Client: The target is a putative endonuclease SegE-like GIY-YIG domain-containing protein from Gammaproteobacteria, possibly a single domain of it: MEAWQYNEDWSEEELTNGSYVGFVYLFQFEDNTSYIGSKQMYKRVKDIKKLKDSSIENGWREYSSSSKIVNSKIQEGLNYTRTILWAFPTMKETLFVETALIINEGLKTGNLNLAVMHKARLPSGKDAVRIRGILQSLYEILN

The starting minibinder is: MNLEYSSDPAEREEQFALYVAYMAAKKGLTAAELSPSRVRRLRGKYEDAYGTPEGWERFIERWRRDQ

The two are predicted to dock like this:
């Protein structure tokens, strides 16, 4: 399993410093296919306010995706990278941003995402401004 | 400066400047060497993770350790 890569704004130290519970990621394969996903970092912890010293990691270090296509390509031995793009203090925000990234990326040639299944209320007020800024940054990184 | 979490906007901006300087130093840079886009992304992280008393206290503990 290839080690997680990080975009320039992140590191494993920052990801695991007790401030985040979920992340969005990108898989890129040597055949020019890609996949956007998300992962919850701690079992049963969907909000940073519930993170405790006793919380147990949710297998994110070795995680390869729930996608059968992604896992099939890995099993076939294709070269790939997996990159953590951004982390969040709630799974609500994590899933919302994942959804936006899938919508933006899923219409591009070679994207392996097949559906958007998440239902969410739109963020409002200061949360909307903040999430919009994060998305703008991620669109720049992905484009 | 006051290192305890503050809801005062001017103090929050001073605390943001501390955060930016810390993050720049981890890259071997000064805050002035960061691009405007990098600073905008740090603002997002700041508001996400360190915009609460609990989050800010975790940052300050790490900041003190690294001094």
């Amino acid at each position: 399993m290839e080690a997680w890569q990080y975009n320039e704004d992140w590191s494993e130290e920052e990801l695991t410093n007790g401030s985040y519970v979920g992340f969005v990621y990108l898989f890129q394969f040597e055949d020019n296919t890609s996949y956007i996903g998300s992962k919850q970092m701690y079992k049963r912890v969907k909000d940073i306010k519930k993170l405790k010293d006793s919380s147990i990691e949710n297998g994110w270090r070795e995680y390869s995706s729930s996608s059968k296509i992604v896992n099939s390509k890995i099993q076939e031995g294709l070269n790939y990278t997996r990159t953590i793009l951004w982390a969040f203090p709630t799974m609500k925000e994590t899933l919302f941003v994942e959804t936006a990234l899938i919508i933006n990326e899923g219409l591009k040639t070679g994207n392996l995402n097949l559906a958007v299944m998440h239902k969410a209320r739109l963020p409002s007020g200061k949360d909307a401004v903040r999430i919009r800024g994060i998305l703008q940054s991620l669109y720049e990184i992905l484009n | 400066m006051n290192l305890e979490y503050s809801s005062d906007p001017a103090e929050r901006e001073e605390q943001f400047a501390l955060y930016v300087a810390y993050m720049a130093a981890k890259k071997g840079l000064t805050a002035a060497e960061l691009s405007p886009s990098r600073v905008r992304r740090l603002r997002g992280k700041y508001e996400d993770a360190y915009g609460t008393p609990e989050g800010w206290e975790r940052f300050i503990e790490r900041w003190r350790r690294d001094q």

Consultant: Every structure and effect here is predicted, and none comes from binding measurements.

Client: What does G44→L do in the binder's second helix?

Consultant: With glycine there, the design has no reliable bound pose. The edit makes predicted binding far stronger. L44 rests against target W86, G133 and I134, probably giving the helix a hydrophobic anchor that glycine cannot supply. This mutant becomes the reference, the design that later edits build on.

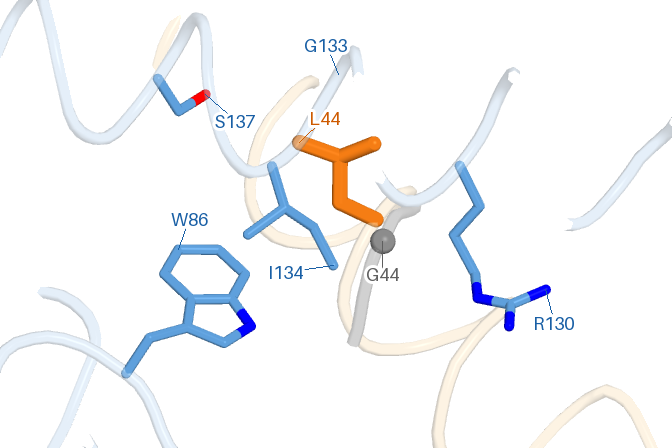
G44→L near target W86, G133 and I134, with the old side chain gray, the new one orange and target residues blue. Only one of the repeated predictions is pictured each time, with dashes for its possible hydrogen bonds; the description keeps to bonds found in a majority of the models.

Client: In the same helix, A49 lies against target Y20. What about A49→F?

Consultant: Predicted affinity decreases. The ring meets target S19 and I48 instead of Y20, which suggests it is too large for alanine's spot. A49 stays.

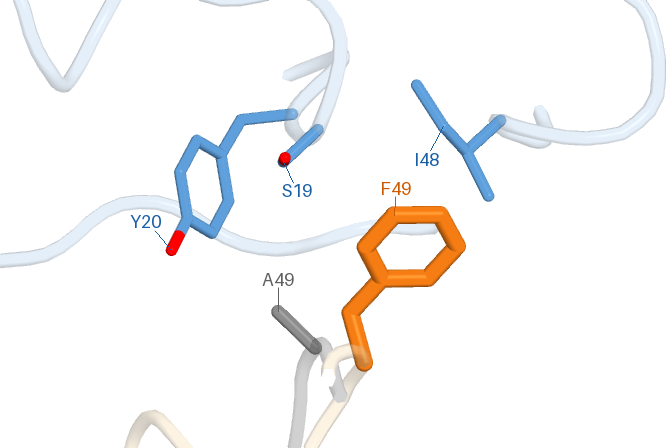
A49→F beside target S19, Y20 and I48.

Client: Binder R41 forms salt bridges with target E8 and D9 and touches W86 and S137. How does R41→W fare?

Consultant: It is predicted to destabilize the complex severely, and no convincing pose remains. A bulky, neutral ring presumably cannot replace a positive charge beside these acids.

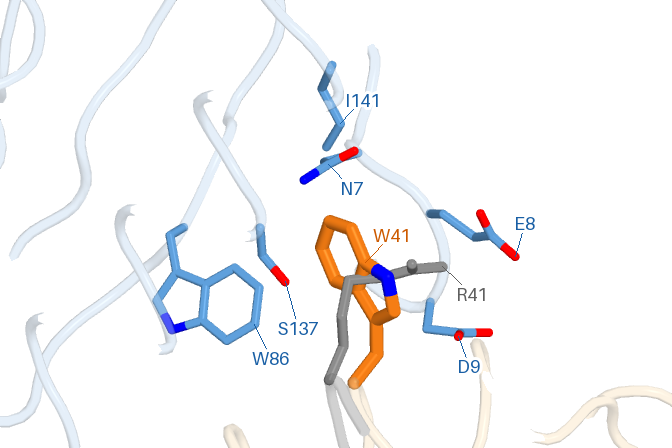
R41→W with target E8, D9, W86 and S137.

Client: And K45→N? That lysine pairs with target E14, hydrogen-bonds to the D9 backbone and contacts W10 and W86.

Consultant: Predicted binding is much weaker, again without a dependable pose. Asparagine likely lacks both the length to lie along the tryptophans and the charge to hold E14.

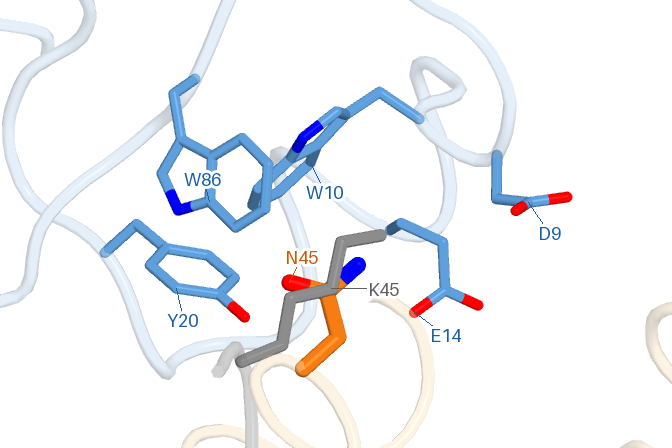
K45→N with target D9, W10, E14 and W86.

Client: Binder D48 touches target P89 and makes a salt bridge with R130, but sits near the like-charged E93. What happens with D48→Y?

Consultant: This mutant is predicted to bind more weakly. Tyrosine keeps contact with P89 and R130, reaches I134 and hydrogen-bonds to E93. The lost salt bridge seems to be worth more than those gains and the relief from repulsion.

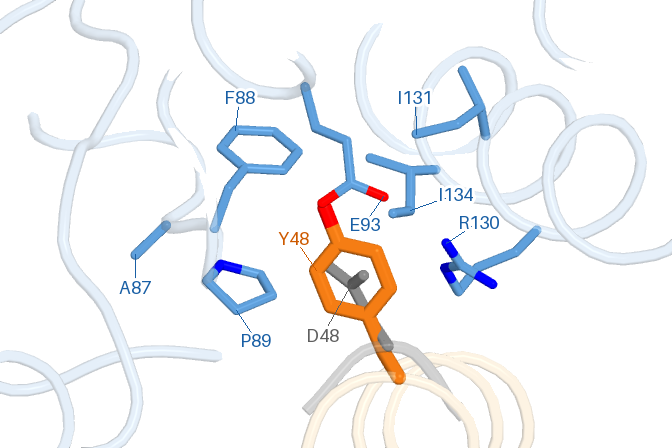
D48→Y among target P89, E93, R130 and I134.

Client: What if L44, on target W86, G133 and I134, takes the edit L44→N?

Consultant: Predicted affinity drops. Asparagine touches the same residues and adds hydrogen bonds to target S137 and the G133 backbone, while binder E47 meets R130 and D48 meets I134. Burying an amide on this largely nonpolar patch may cost more than the bonds return, so leucine remains.

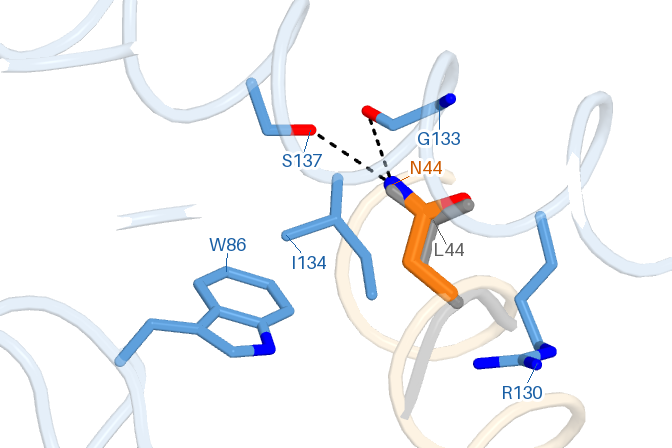
L44→N against target W86, G133, I134 and S137.

Client: Back to R41, with its salt bridges to target E8 and D9. What does R41→K give?

Consultant: Predicted binding is about the same. Lysine keeps the E8 bridge and the S137 contact, but not D9 or W86. Binder L42 now touches D9 and K45 leans on E14, while R38 and Y50 lose hydrogen bonds to the target. Retaining the positive charge appears sufficient, and the reference keeps arginine.

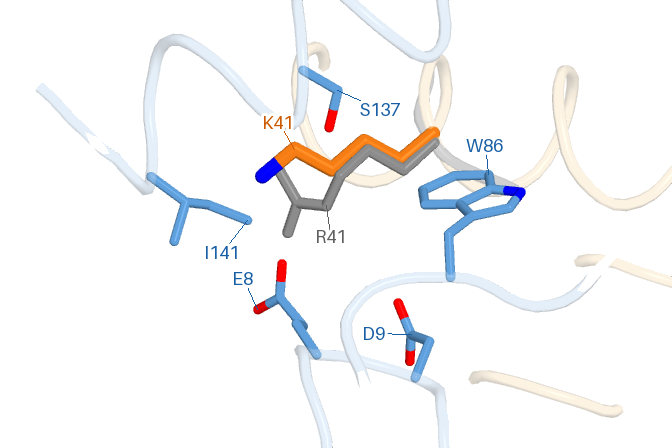
R41→K near target E8, D9 and S137.

Client: And R41→Q, facing those same acids?

Consultant: Predicted affinity decreases sharply, and the pose becomes uncertain. Glutamine is flexible and polar but neutral. Together with tryptophan and lysine, it points to charge as the main requirement here.

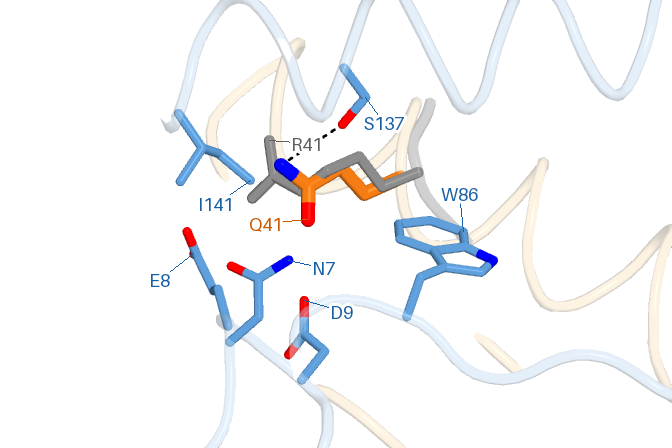
R41→Q near target E8, D9 and W86.

Client: A turn earlier in that helix, R38 holds target E8 through a salt bridge and a backbone hydrogen bond. What about R38→Y?

Consultant: The edit is predicted to stabilize the complex. Tyrosine lies against both E8 and D9, and binder K45 settles onto target E14. A ring covering this loop may be more useful than another ion pair, with R41 already supplying charge. Y38 joins L44 in the reference.

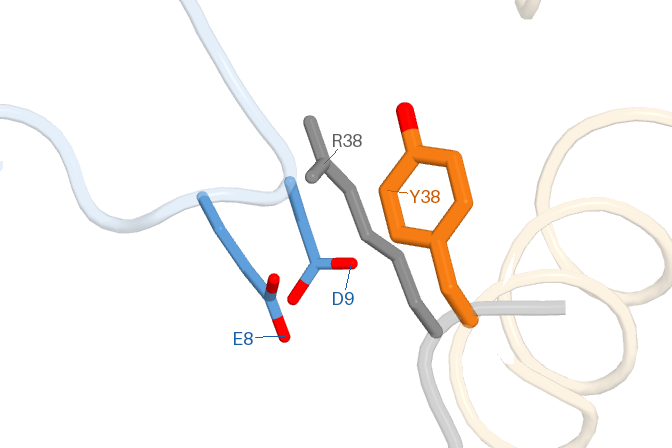
R38→Y beside target E8 and D9.

Client: In the binder's third helix, R58 touches target I48. How does R58→F do?

Consultant: Predicted binding is far weaker, with no trustworthy pose left. The rigid ring may not fit where a flexible chain does, though the I48 contact alone doesn't explain so large a loss.

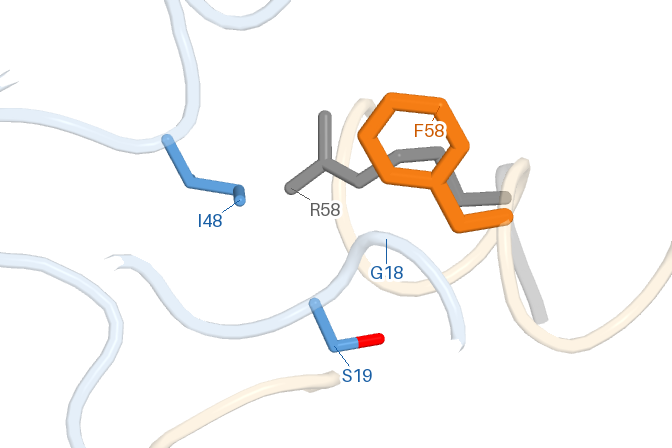
R58→F with target G18, S19 and I48.

Client: L44 now sits on target G133 and I134. What does L44→K do?

Consultant: It is predicted to bind much more weakly, and a well-defined pose is lost. Placing a charge on a nonpolar patch, near the target's positive R130, is probably costlier still than placing asparagine there.

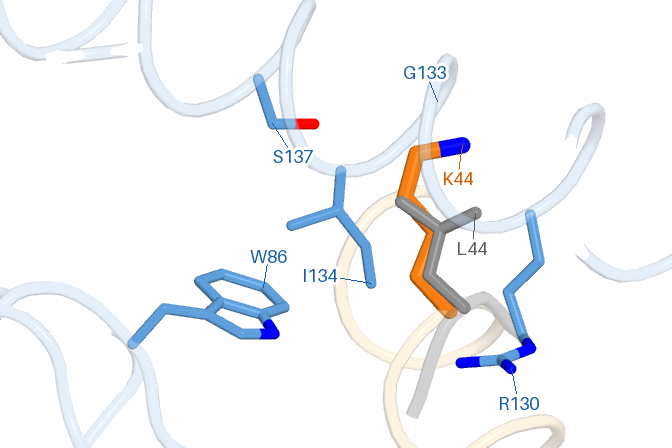
L44→K near target R130, G133 and I134.

Client: In the binder's first helix, K27 hydrogen-bonds to the backbone of target E8. And K27→H?

Consultant: There is a large decrease in predicted affinity. Histidine finds no lasting contact, and binder Y38 comes away from E8. The shorter, mostly neutral side chain likely cannot reach and steady this loop.

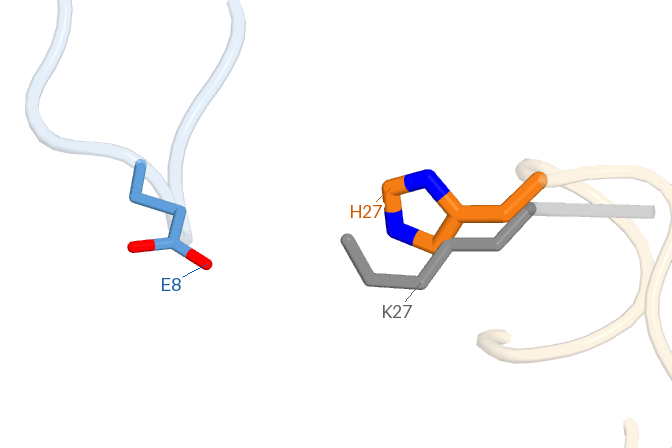
K27→H near target E8.

Client: R62, in the third helix, rests on target N17. What comes of R62→W?

Consultant: The mutant is predicted to bind more tightly. Tryptophan spreads over target E13, E14 and N17 and hydrogen-bonds to E13. Binder Y19 and Y50 gain hydrogen bonds to E14, and M23 moves against it, although Y38 loses E8 and K45 no longer lies against D9. The broad ring apparently helps seat the binder on this short target helix. W62 is carried forward.

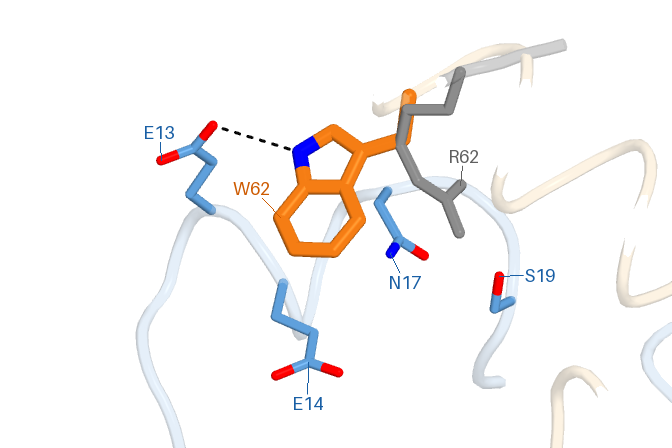
R62→W with target E13, E14 and N17.

Client: From that tryptophan on target E13, E14 and N17, what does W62→E do?

Consultant: Predicted binding becomes much weaker. Glutamate hydrogen-bonds to N17 but brings its negative charge close to E13, and binder Y19, M23 and Y50 all lose their hold on E14. Contacts return between binder K27, R41 and K45 and target E8, W86 and D9, respectively, yet repulsion and loss of the ring probably dominate.

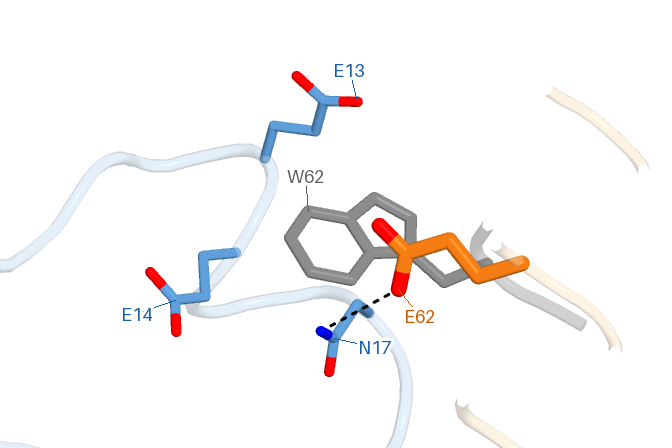
W62→E with target E13, E14 and N17.

Client: What about R58→L, where arginine meets target I48?

Consultant: Predicted affinity decreases. Leucine only grazes target G18, S19 and I48. Since neither hydrophobic replacement matches arginine, its reach or charge may matter, but the contacts don't settle which.

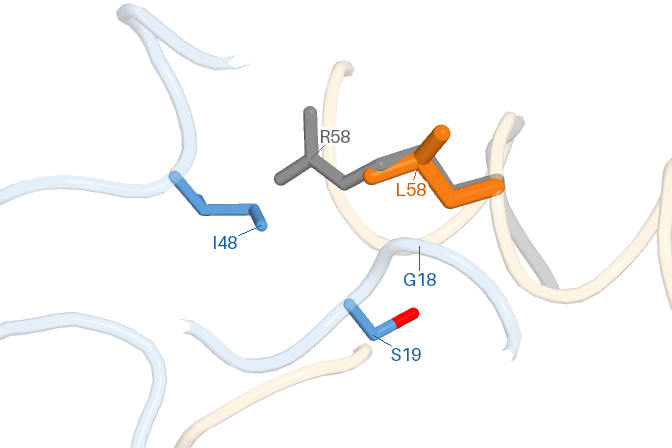
R58→L near target G18, S19 and I48.

Client: Binder K26 forms a salt bridge with target E13. How does K26→E fare?

Consultant: It is predicted to destabilize the complex. Glutamate makes no persistent contact, and W62 loses its hydrogen bond to E13. Binder D66 also ends up farther from that like charge, but this apparently cannot offset turning an attraction into a repulsion.

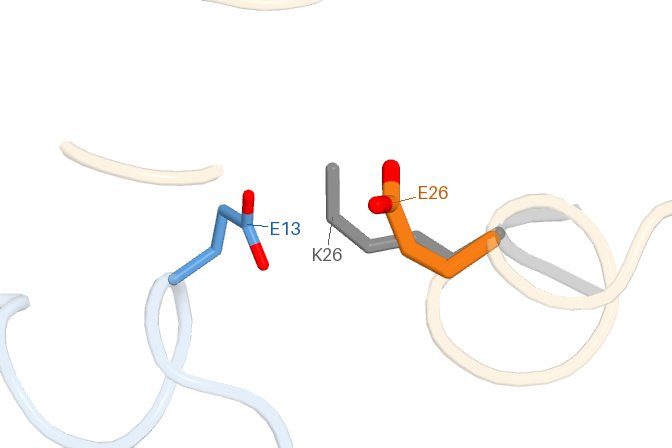
K26→E near target E13.

Client: Y38 now touches target D9. With W62 present, what does Y38→R do?

Consultant: Predicted binding is weaker. Arginine restores its salt bridge and backbone hydrogen bond with target E8, and binder K27 bonds to that backbone again, but position 38 loses D9. Tyrosine is favored with or without W62, perhaps because it covers D9.

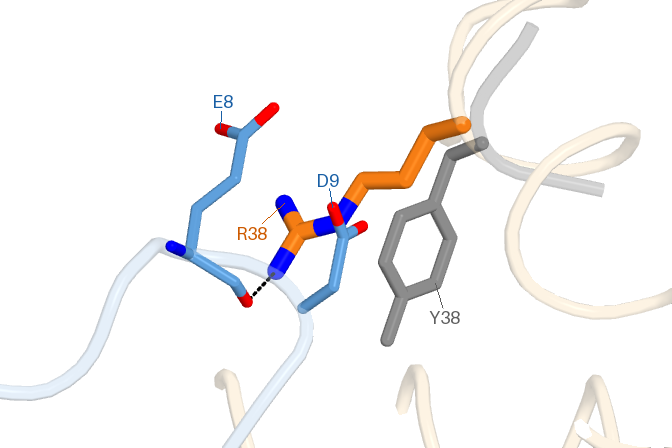
Y38→R beside target E8 and D9.

Client: Which design is best overall?

Consultant: The reference carrying R38→Y + G44→L + R62→W. It has a confidently modelled interface and is predicted to bind far more tightly than the start: MNLEYSSDPAEREEQFALYVAYMAAKKGLTAAELSPSYVRRLRLKYEDAYGTPEGWERFIEWWRRDQ

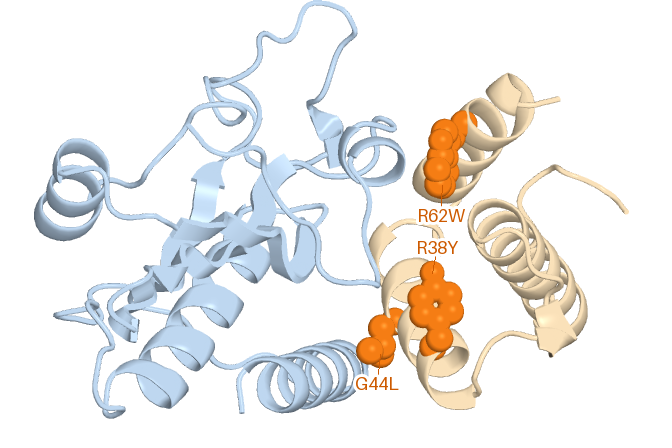
The whole final complex, with the target pale blue, the binder pale orange and side chains that differ from the start as orange spheres.

Client: What does this target want from a binder?

Consultant: The predictions favor a hydrophobic anchor flanked by matched charges. Binder position 44 needs a nonpolar side chain such as leucine on target G133 and I134. Position 41 needs arginine or lysine beside target E8 and D9, and lysine is favored at 45 and 26, facing E14 and E13. Aspartate at 48 pairs with target R130. Aromatic rings suit 38, over target D9, and 62, over E13, E14 and N17, while binder Y19, M23 and Y50 gather around E14.

Keep alanine at 49, arginine at 58 and lysine at 27, although K27 has no steady contact in the final model. Avoid polar or charged residues at 44, neutral ones at 41, shortening 45, bulk at 49, hydrophobic replacements at 58, and acids at 26 or 62. Extra hydrogen bonds alone don't ensure tighter predicted binding when they come at the price of the anchor or a well-placed salt bridge.